# Minibinder variants against a vacuolar H+-transporting ATPase F subunit

The starting design is an 86-residue minibinder that lays two helices against the F subunit of a vacuolar H+-transporting two-sector ATPase from Chromatiaceae.

Target sequence: MDAVFIGDEISAAGWRLAGLQCHVPPPTSAEVTALFQRVRDEAGLVLITAELAEQLSQRLLDEALRTQSPPTLVIADIRGRRQPADLAASLKRQLGLAE

Starting binder: SLKKRILKIKLKFAQNLAKQLYNRRRAAKKIIKENKDEGKDKDPDVARKIQLMRIIIKFLEKIMGRNDAFIAGAEAELAASGDDDD

Computed backbone of the complex, before any changes:
Amino acid sequence: MDAVFIGDEISAAGWRLAGLQCHVPPPTSAEVTALFQRVRDEAGLVLITAELAEQLSQRLLDEALRTQSPPTLVIADIRGRRQPADLAASLKRQLGLAE
Amino acid sequence: SLKKRILKIKLKFAQNLAKQLYNRRRAAKKIIKENKDEGKDKDPDVARKIQLMRIIIKFLEKIMGRNDAFIAGAEAELAASGDDDD
């Protein structure tokens, strides 16, 4: 199993150079949700941009981040837009180590 | 040339990705160290999440290796072709 990226086309171009399988779905709830659920069954790590993660239902995203099966990270796009100011604090929250 | 210009663009994206990978790996390692130094890894739930972070670090390191190899190859190719500016 390998890492899979879900996000915008510009970010995907960068992640493909690093050897990741990349998906660039239309930014709609239906299409992002269907893709995310399919990818979760196949990947060893899921990277999804914050913009596309916003298209998921809160329940689905919360379940994915709570279970981390597979490991799932919400990331900035490749240009660093929506990058959290404190990356360690953000990672703690996503993995359930923060209060 | 167009081929050289495209390679320079790809190199710039790969260098930015390398920075993002390095920063995320560093953040994950810092969290692991802090929890171990504070003895929190004795809690089974915390220990499981530390193991999850080690899995993430393993993926990041594999991705970093591939991306670093691309960067090195691109830099060598651009150096070998010299300054062919348009």

Binder helix 1 runs from target Ile10, Trp15 and Leu17, past the loop carrying Ile78, to the target helix bearing Leu87, Leu91 and Lys92. Helix 2 covers target Leu95 to Leu97, Pro71 and the strand residues Leu45 and Leu73, then reaches Asp2 and Ala18.

All structures and effects here are computed rather than measured, each effect coming from a comparison of predicted interfaces. Every variant mutates the incumbent, the best binder so far.

## Lys10 to Arg

Changing Lys10 to Arg in helix 1 is predicted to be deleterious. Lysine rests against target Leu17, whereas the arginine variant cannot be placed reliably. The charge is conserved, and there are no trustworthy new contacts to explain the loss.

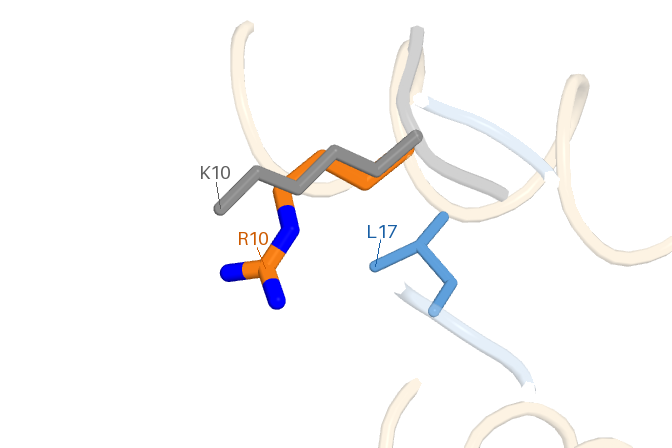
Lys10 to Arg beside target Leu17, with the old side chain gray, the new one orange and target residues blue. The close-ups each come from a single predicted structure, whose polar contacts are dashed; the text counts only contacts that most of the models share.

## Lys49 to Met

With Lys49 to Met in helix 2, predicted affinity is much lower. Lysine lies against target Gly96 and Leu97 and hydrogen-bonds to the Gly96 backbone. Methionine cannot donate that bond, a plausible cause, though the variant's pose is too uncertain to confirm it.

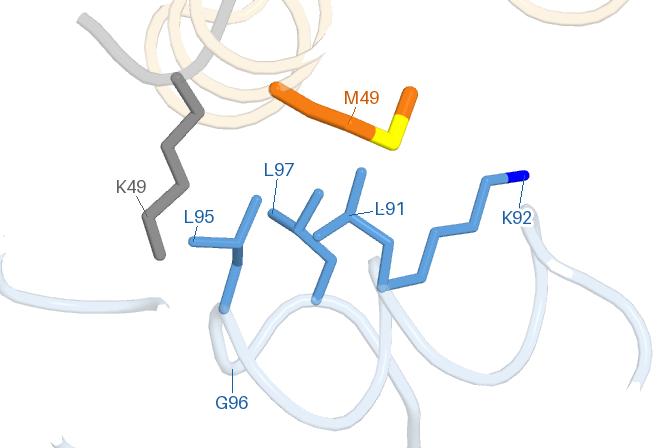
Lys49 to Met near target Leu95, Gly96 and Leu97.

## Arg24 to Leu

Arg24 to Leu in helix 1 is predicted to be strongly beneficial and gives a new incumbent. Both side chains contact target Leu87, but leucine probably suits this nonpolar patch better because it brings no charge to bury. Nearby, binder Gln20 trades a backbone hydrogen bond at target Ile78 for one at Ala76, and binder Leu17 leaves Ile78.

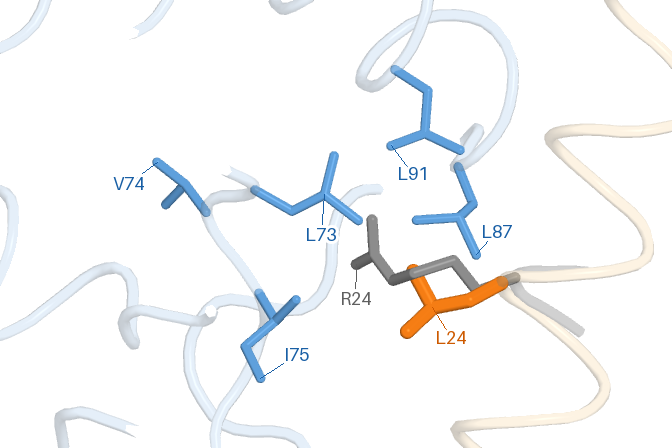
Arg24 to Leu among target Ile75, Leu87 and Leu91.

## Leu21 to Ile and Ile63 to Val

Together, Leu21 to Ile and Ile63 to Val lower predicted affinity. Position 21 in helix 1 now only grazes target Trp15, while position 63 in helix 2 keeps Trp15 but loses target Leu20. Poorer coverage of these hydrophobic residues may be responsible, though neither mutation is tested alone.

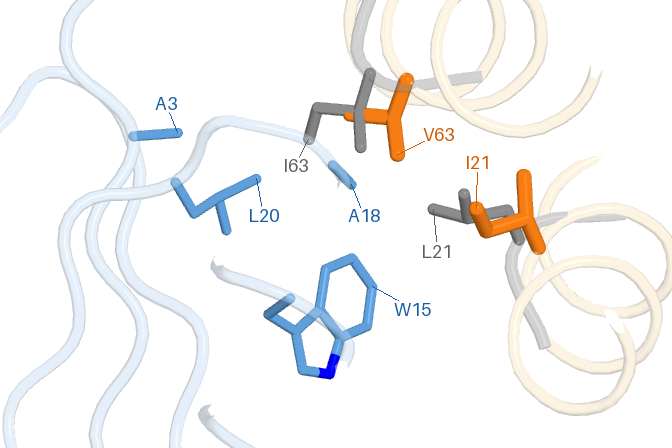
Leu21 to Ile and Ile63 to Val around target Trp15 and Leu20.

## Asn67 to Glu

Asn67 to Glu in helix 2 is predicted to be very harmful. Asparagine hardly reaches target Ala18; glutamate packs against it and is modelled with a hydrogen bond to its backbone. These added contacts do not explain the result. The cost may lie in partly burying a carboxylate, or in binder Gln20 losing its bond to target Ala76.

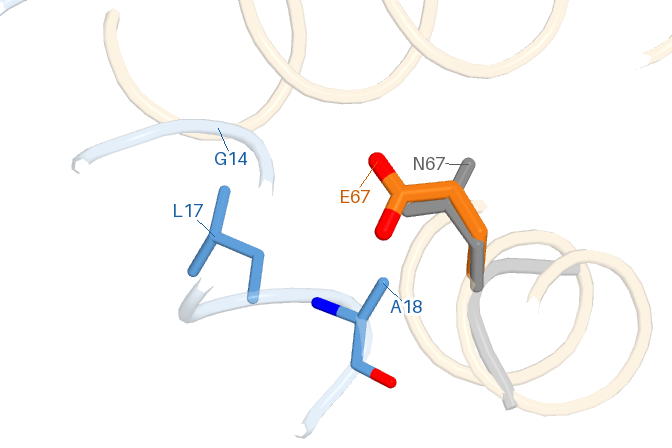
Asn67 to Glu near target Gly14, Leu17 and Ala18.

## Glu34 to Lys

Predicted affinity is far lower with Glu34 to Lys in helix 1. The glutamate, salt-bridged to target Lys92 in the starting design, only brushes it in the incumbent, and lysine finds no lasting partner. Repulsion between the two lysines is a likely contributor.

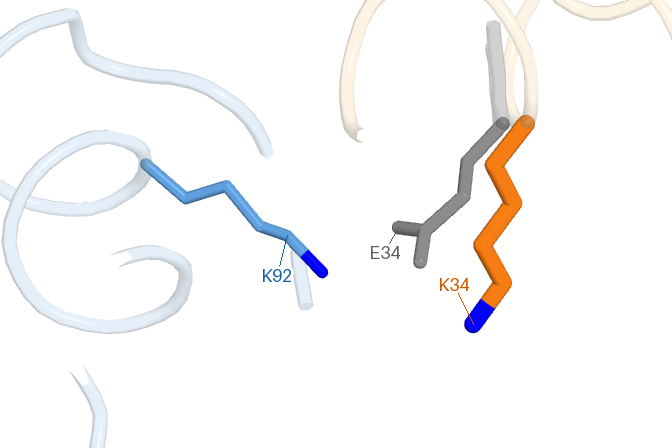
Glu34 to Lys beside target Lys92.

## Asn23 to Ala and Leu52 to Val

The combination of Asn23 to Ala and Leu52 to Val is predicted to be highly beneficial, and both are carried forward. Position 23 in helix 1 stays at the fringe of target Leu87, and position 52 in helix 2 keeps target Gln68 and Pro71. Binder Arg48 and Lys49 gain hydrogen bonds to the backbone of target Thr67 and Leu95, respectively. The smaller valine may let helix 2 settle closer, and alanine favors helices, but their contributions cannot be separated.

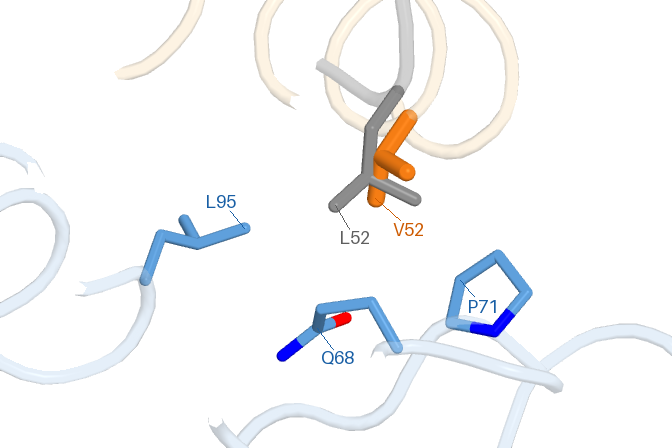
Leu52 to Val among target Gln68, Pro71 and Leu95.

## Lys10 to Glu

Lys10 to Glu is predicted to be neutral, so the incumbent keeps lysine. Either side chain leans on target Leu17, presumably through its methylene groups. Since a reversal is tolerated, charge seems an unlikely explanation for the earlier arginine result.

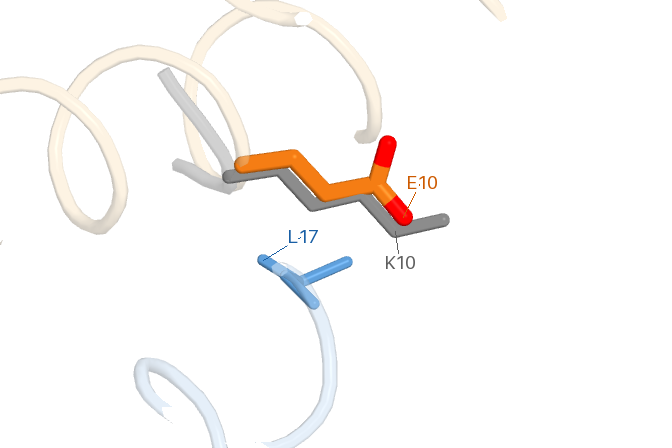
Lys10 to Glu beside target Leu17.

## Ile56 to Ala and Phe59 to Tyr

Pairing Ile56 to Ala with Phe59 to Tyr in helix 2 is predicted to be harmless, and the incumbent stands. Alanine gives up isoleucine's packing against target Pro71 and Leu73. Tyrosine retains the ring's contacts with target Asp2, Ala3, Gly44 and Leu45 and adds a hydrogen bond to Asp2. A loss and a gain may cancel, or both may be small.

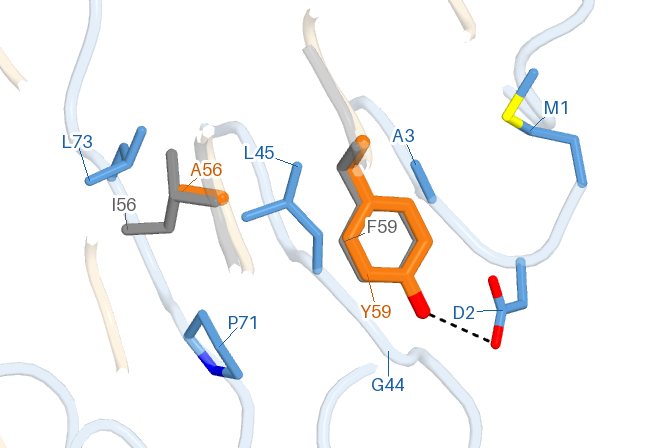
Ile56 to Ala and Phe59 to Tyr near target Asp2, Leu45, Pro71 and Leu73.

## Ile55 to Phe

Ile55 to Phe in helix 2 is predicted to be severely deleterious. Both residues touch target Pro71, and phenylalanine also reaches target Met1. The ring may be too bulky here, but the contacts alone do not account for the drop.

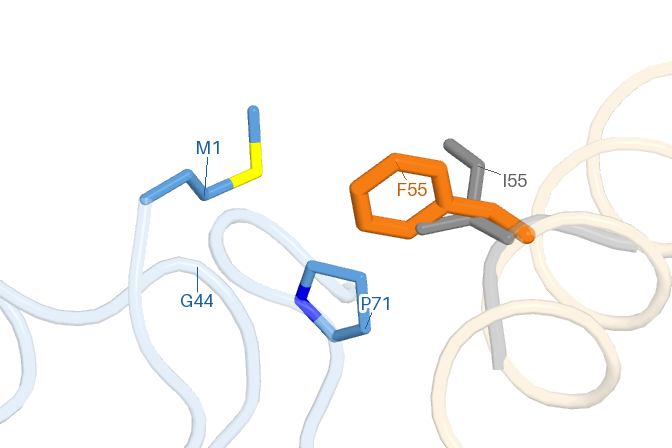
Ile55 to Phe near target Met1, Gly44 and Pro71.

## Ala14 to Ser

Ala14 to Ser in helix 1 leaves predicted affinity essentially unchanged and is not kept. Alanine has no consistent contact, and serine merely skims target Leu17, which suggests a peripheral position with room for a small polar group.

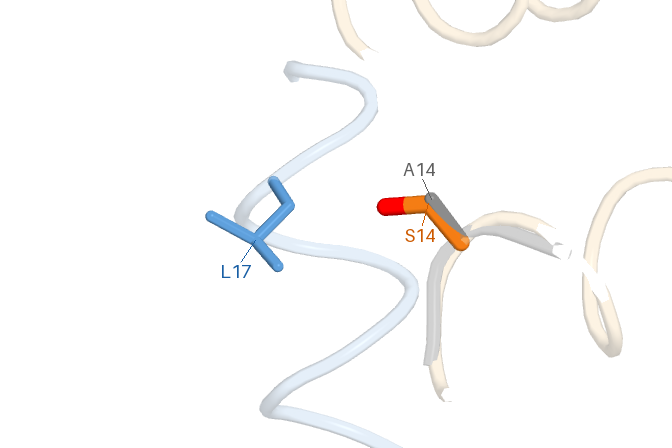
Ala14 to Ser beside target Leu17.

## Leu24 to Gln and Ile31 to Leu

With Leu24 to Gln and Ile31 to Leu, both in helix 1, predicted affinity is much lower. Glutamine largely withdraws from target Ile75 and Leu87. Position 31 keeps target Leu91 and Lys92 but loses Ala88, and a salt bridge from binder Glu34 to Lys92 disappears. The result fits a nonpolar preference at 24, although either mutation could contribute.

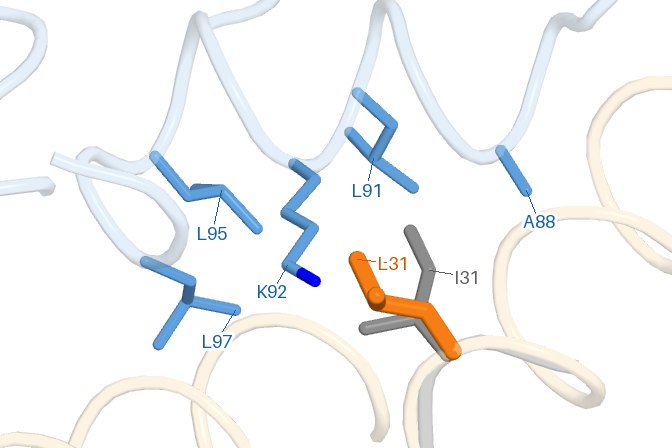
Ile31 to Leu among target Ala88, Leu91 and Lys92.

## Val52 to Tyr

Val52 to Tyr is predicted to be harmful. Tyrosine keeps target Gln68, leaves Pro71 and hydrogen-bonds to the Thr67 backbone. Meanwhile, binder Arg48 and Lys49 lose their bonds to target Thr67 and Leu95. The large ring appears to disrupt more than it adds.

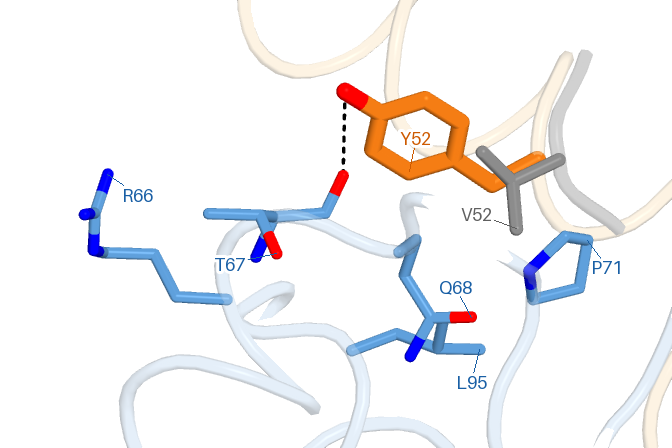
Val52 to Tyr near target Thr67, Gln68 and Pro71.

## Ile31 to Val and Met53 to Tyr

The variant carrying Ile31 to Val and Met53 to Tyr has lower predicted affinity. Valine loses target Ala88 and Leu91 while picking up Leu97. In helix 2, tyrosine keeps methionine's contact with target Leu95 and bonds to the backbone of Leu91 and Gly96, but binder Arg48 and Lys49 again lose their bonds to target Thr67 and Leu95. The pair's combined losses probably outweigh its new contacts.

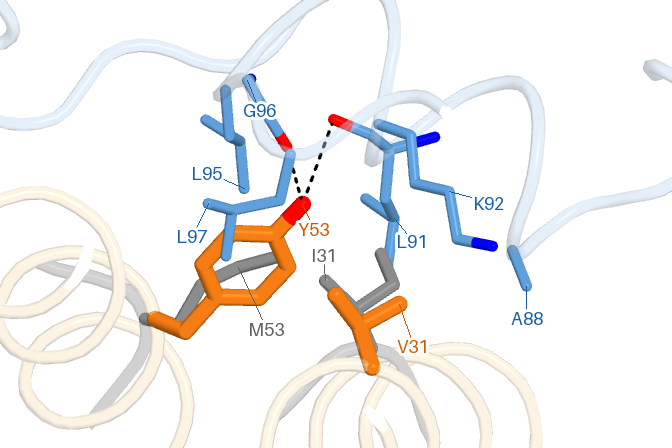
Ile31 to Val and Met53 to Tyr around target Ala88, Leu91, Leu95 and Gly96.

## Ala28 to Leu

Ala28 to Leu in helix 1 is predicted to be helpful and joins the incumbent. Alanine scarcely reaches target Leu91, whereas leucine packs against it, probably filling spare hydrophobic space. The gain comes despite binder Lys49 losing its hydrogen bond to target Gly96.

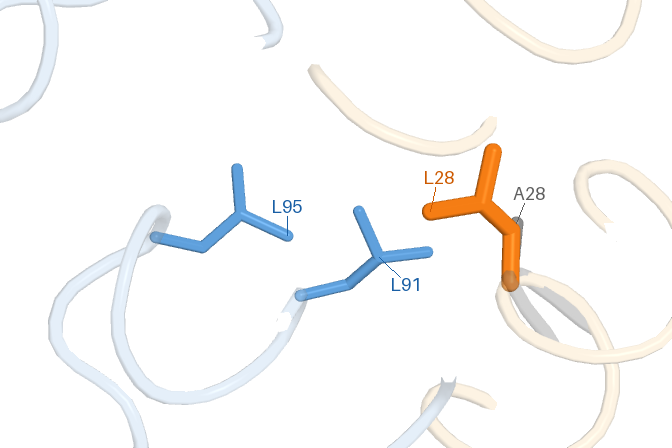
Ala28 to Leu beside target Leu91 and Leu95.

## Phe13 to Leu and Asn16 to Leu

Predicted affinity is higher with Phe13 to Leu and Asn16 to Leu, and this helix 1 variant becomes the incumbent. Position 13 keeps target Ala13 but releases Ile10 and Ile78, while position 16 goes from a glancing contact with target Ile78 to packing against it. Nonpolar cover from position 16 may be the advantage, but neither mutation is isolated.

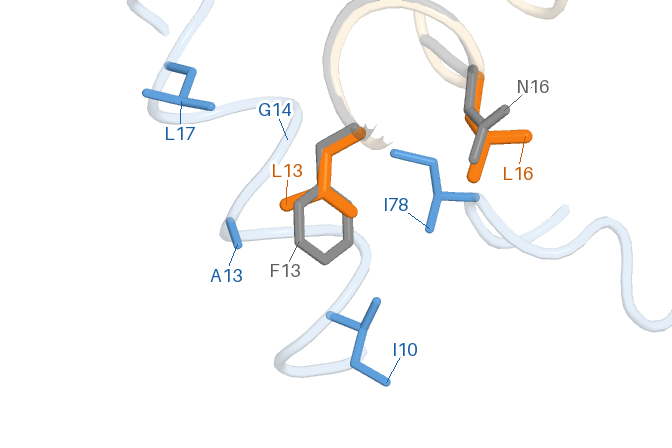
Phe13 to Leu and Asn16 to Leu near target Ile10, Ala13 and Ile78.

## Leu16 to Phe

Leu16 to Phe is predicted to be neutral, so leucine stays. Both side chains sit against target Ile78, which binder Leu13 now also touches. Leucine apparently supplies enough hydrophobic surface already.

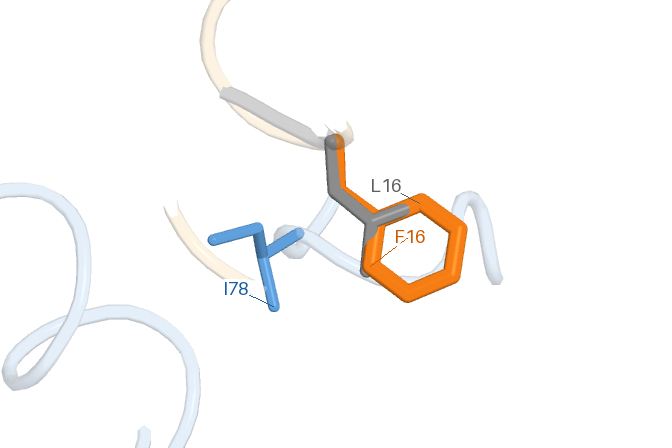
Leu16 to Phe beside target Ile78.

## The final design and what the target favors

The best design carries Phe13 to Leu, Asn16 to Leu, Asn23 to Ala, Arg24 to Leu, Ala28 to Leu and Leu52 to Val. Its predicted affinity is far higher than that of the start, and its interface is modelled with confidence.

Final binder: SLKKRILKIKLKLAQLLAKQLYALRRALKKIIKENKDEGKDKDPDVARKIQVMRIIIKFLEKIMGRNDAFIAGAEAELAASGDDDD

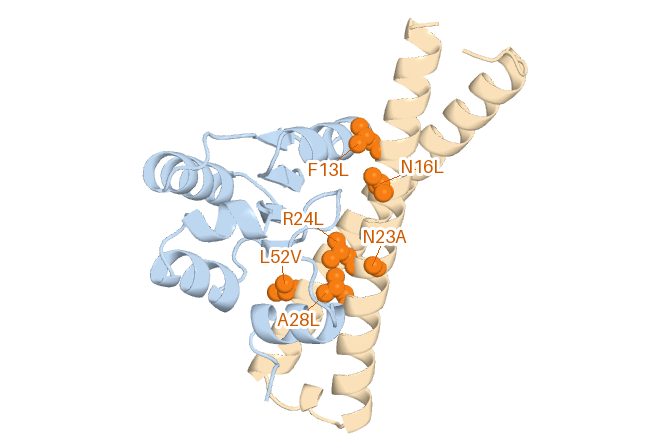
The final complex, with the target pale blue, the binder pale orange and side chains that differ from the start as orange spheres.

The predictions favor a largely aliphatic face on helix 1. The clearest evidence is for leucine at binder positions 24 and 28, against target Ile75, Leu87 and Leu91. Leucine or phenylalanine at 16 covers target Ile78. Paired mutations suggest, less directly, keeping binder Leu21 and Ile63 over target Trp15, and binder Ile31 against target Ala88 and Leu91.

On helix 2, the favored design has a compact valine at 52 beside target Pro71 and an aromatic ring at 59 over target Leu45. Binder Arg48 and Lys49 supply hydrogen bonds to the backbone of target loops.

The predictions argue against aromatic bulk at binder positions 52 and 55, arginine at 10 or 24, lysine at 34, methionine at 49 and glutamate at 67. An extra hydrogen bond is no guarantee of higher predicted affinity, especially when existing bonds or packing are lost along with it.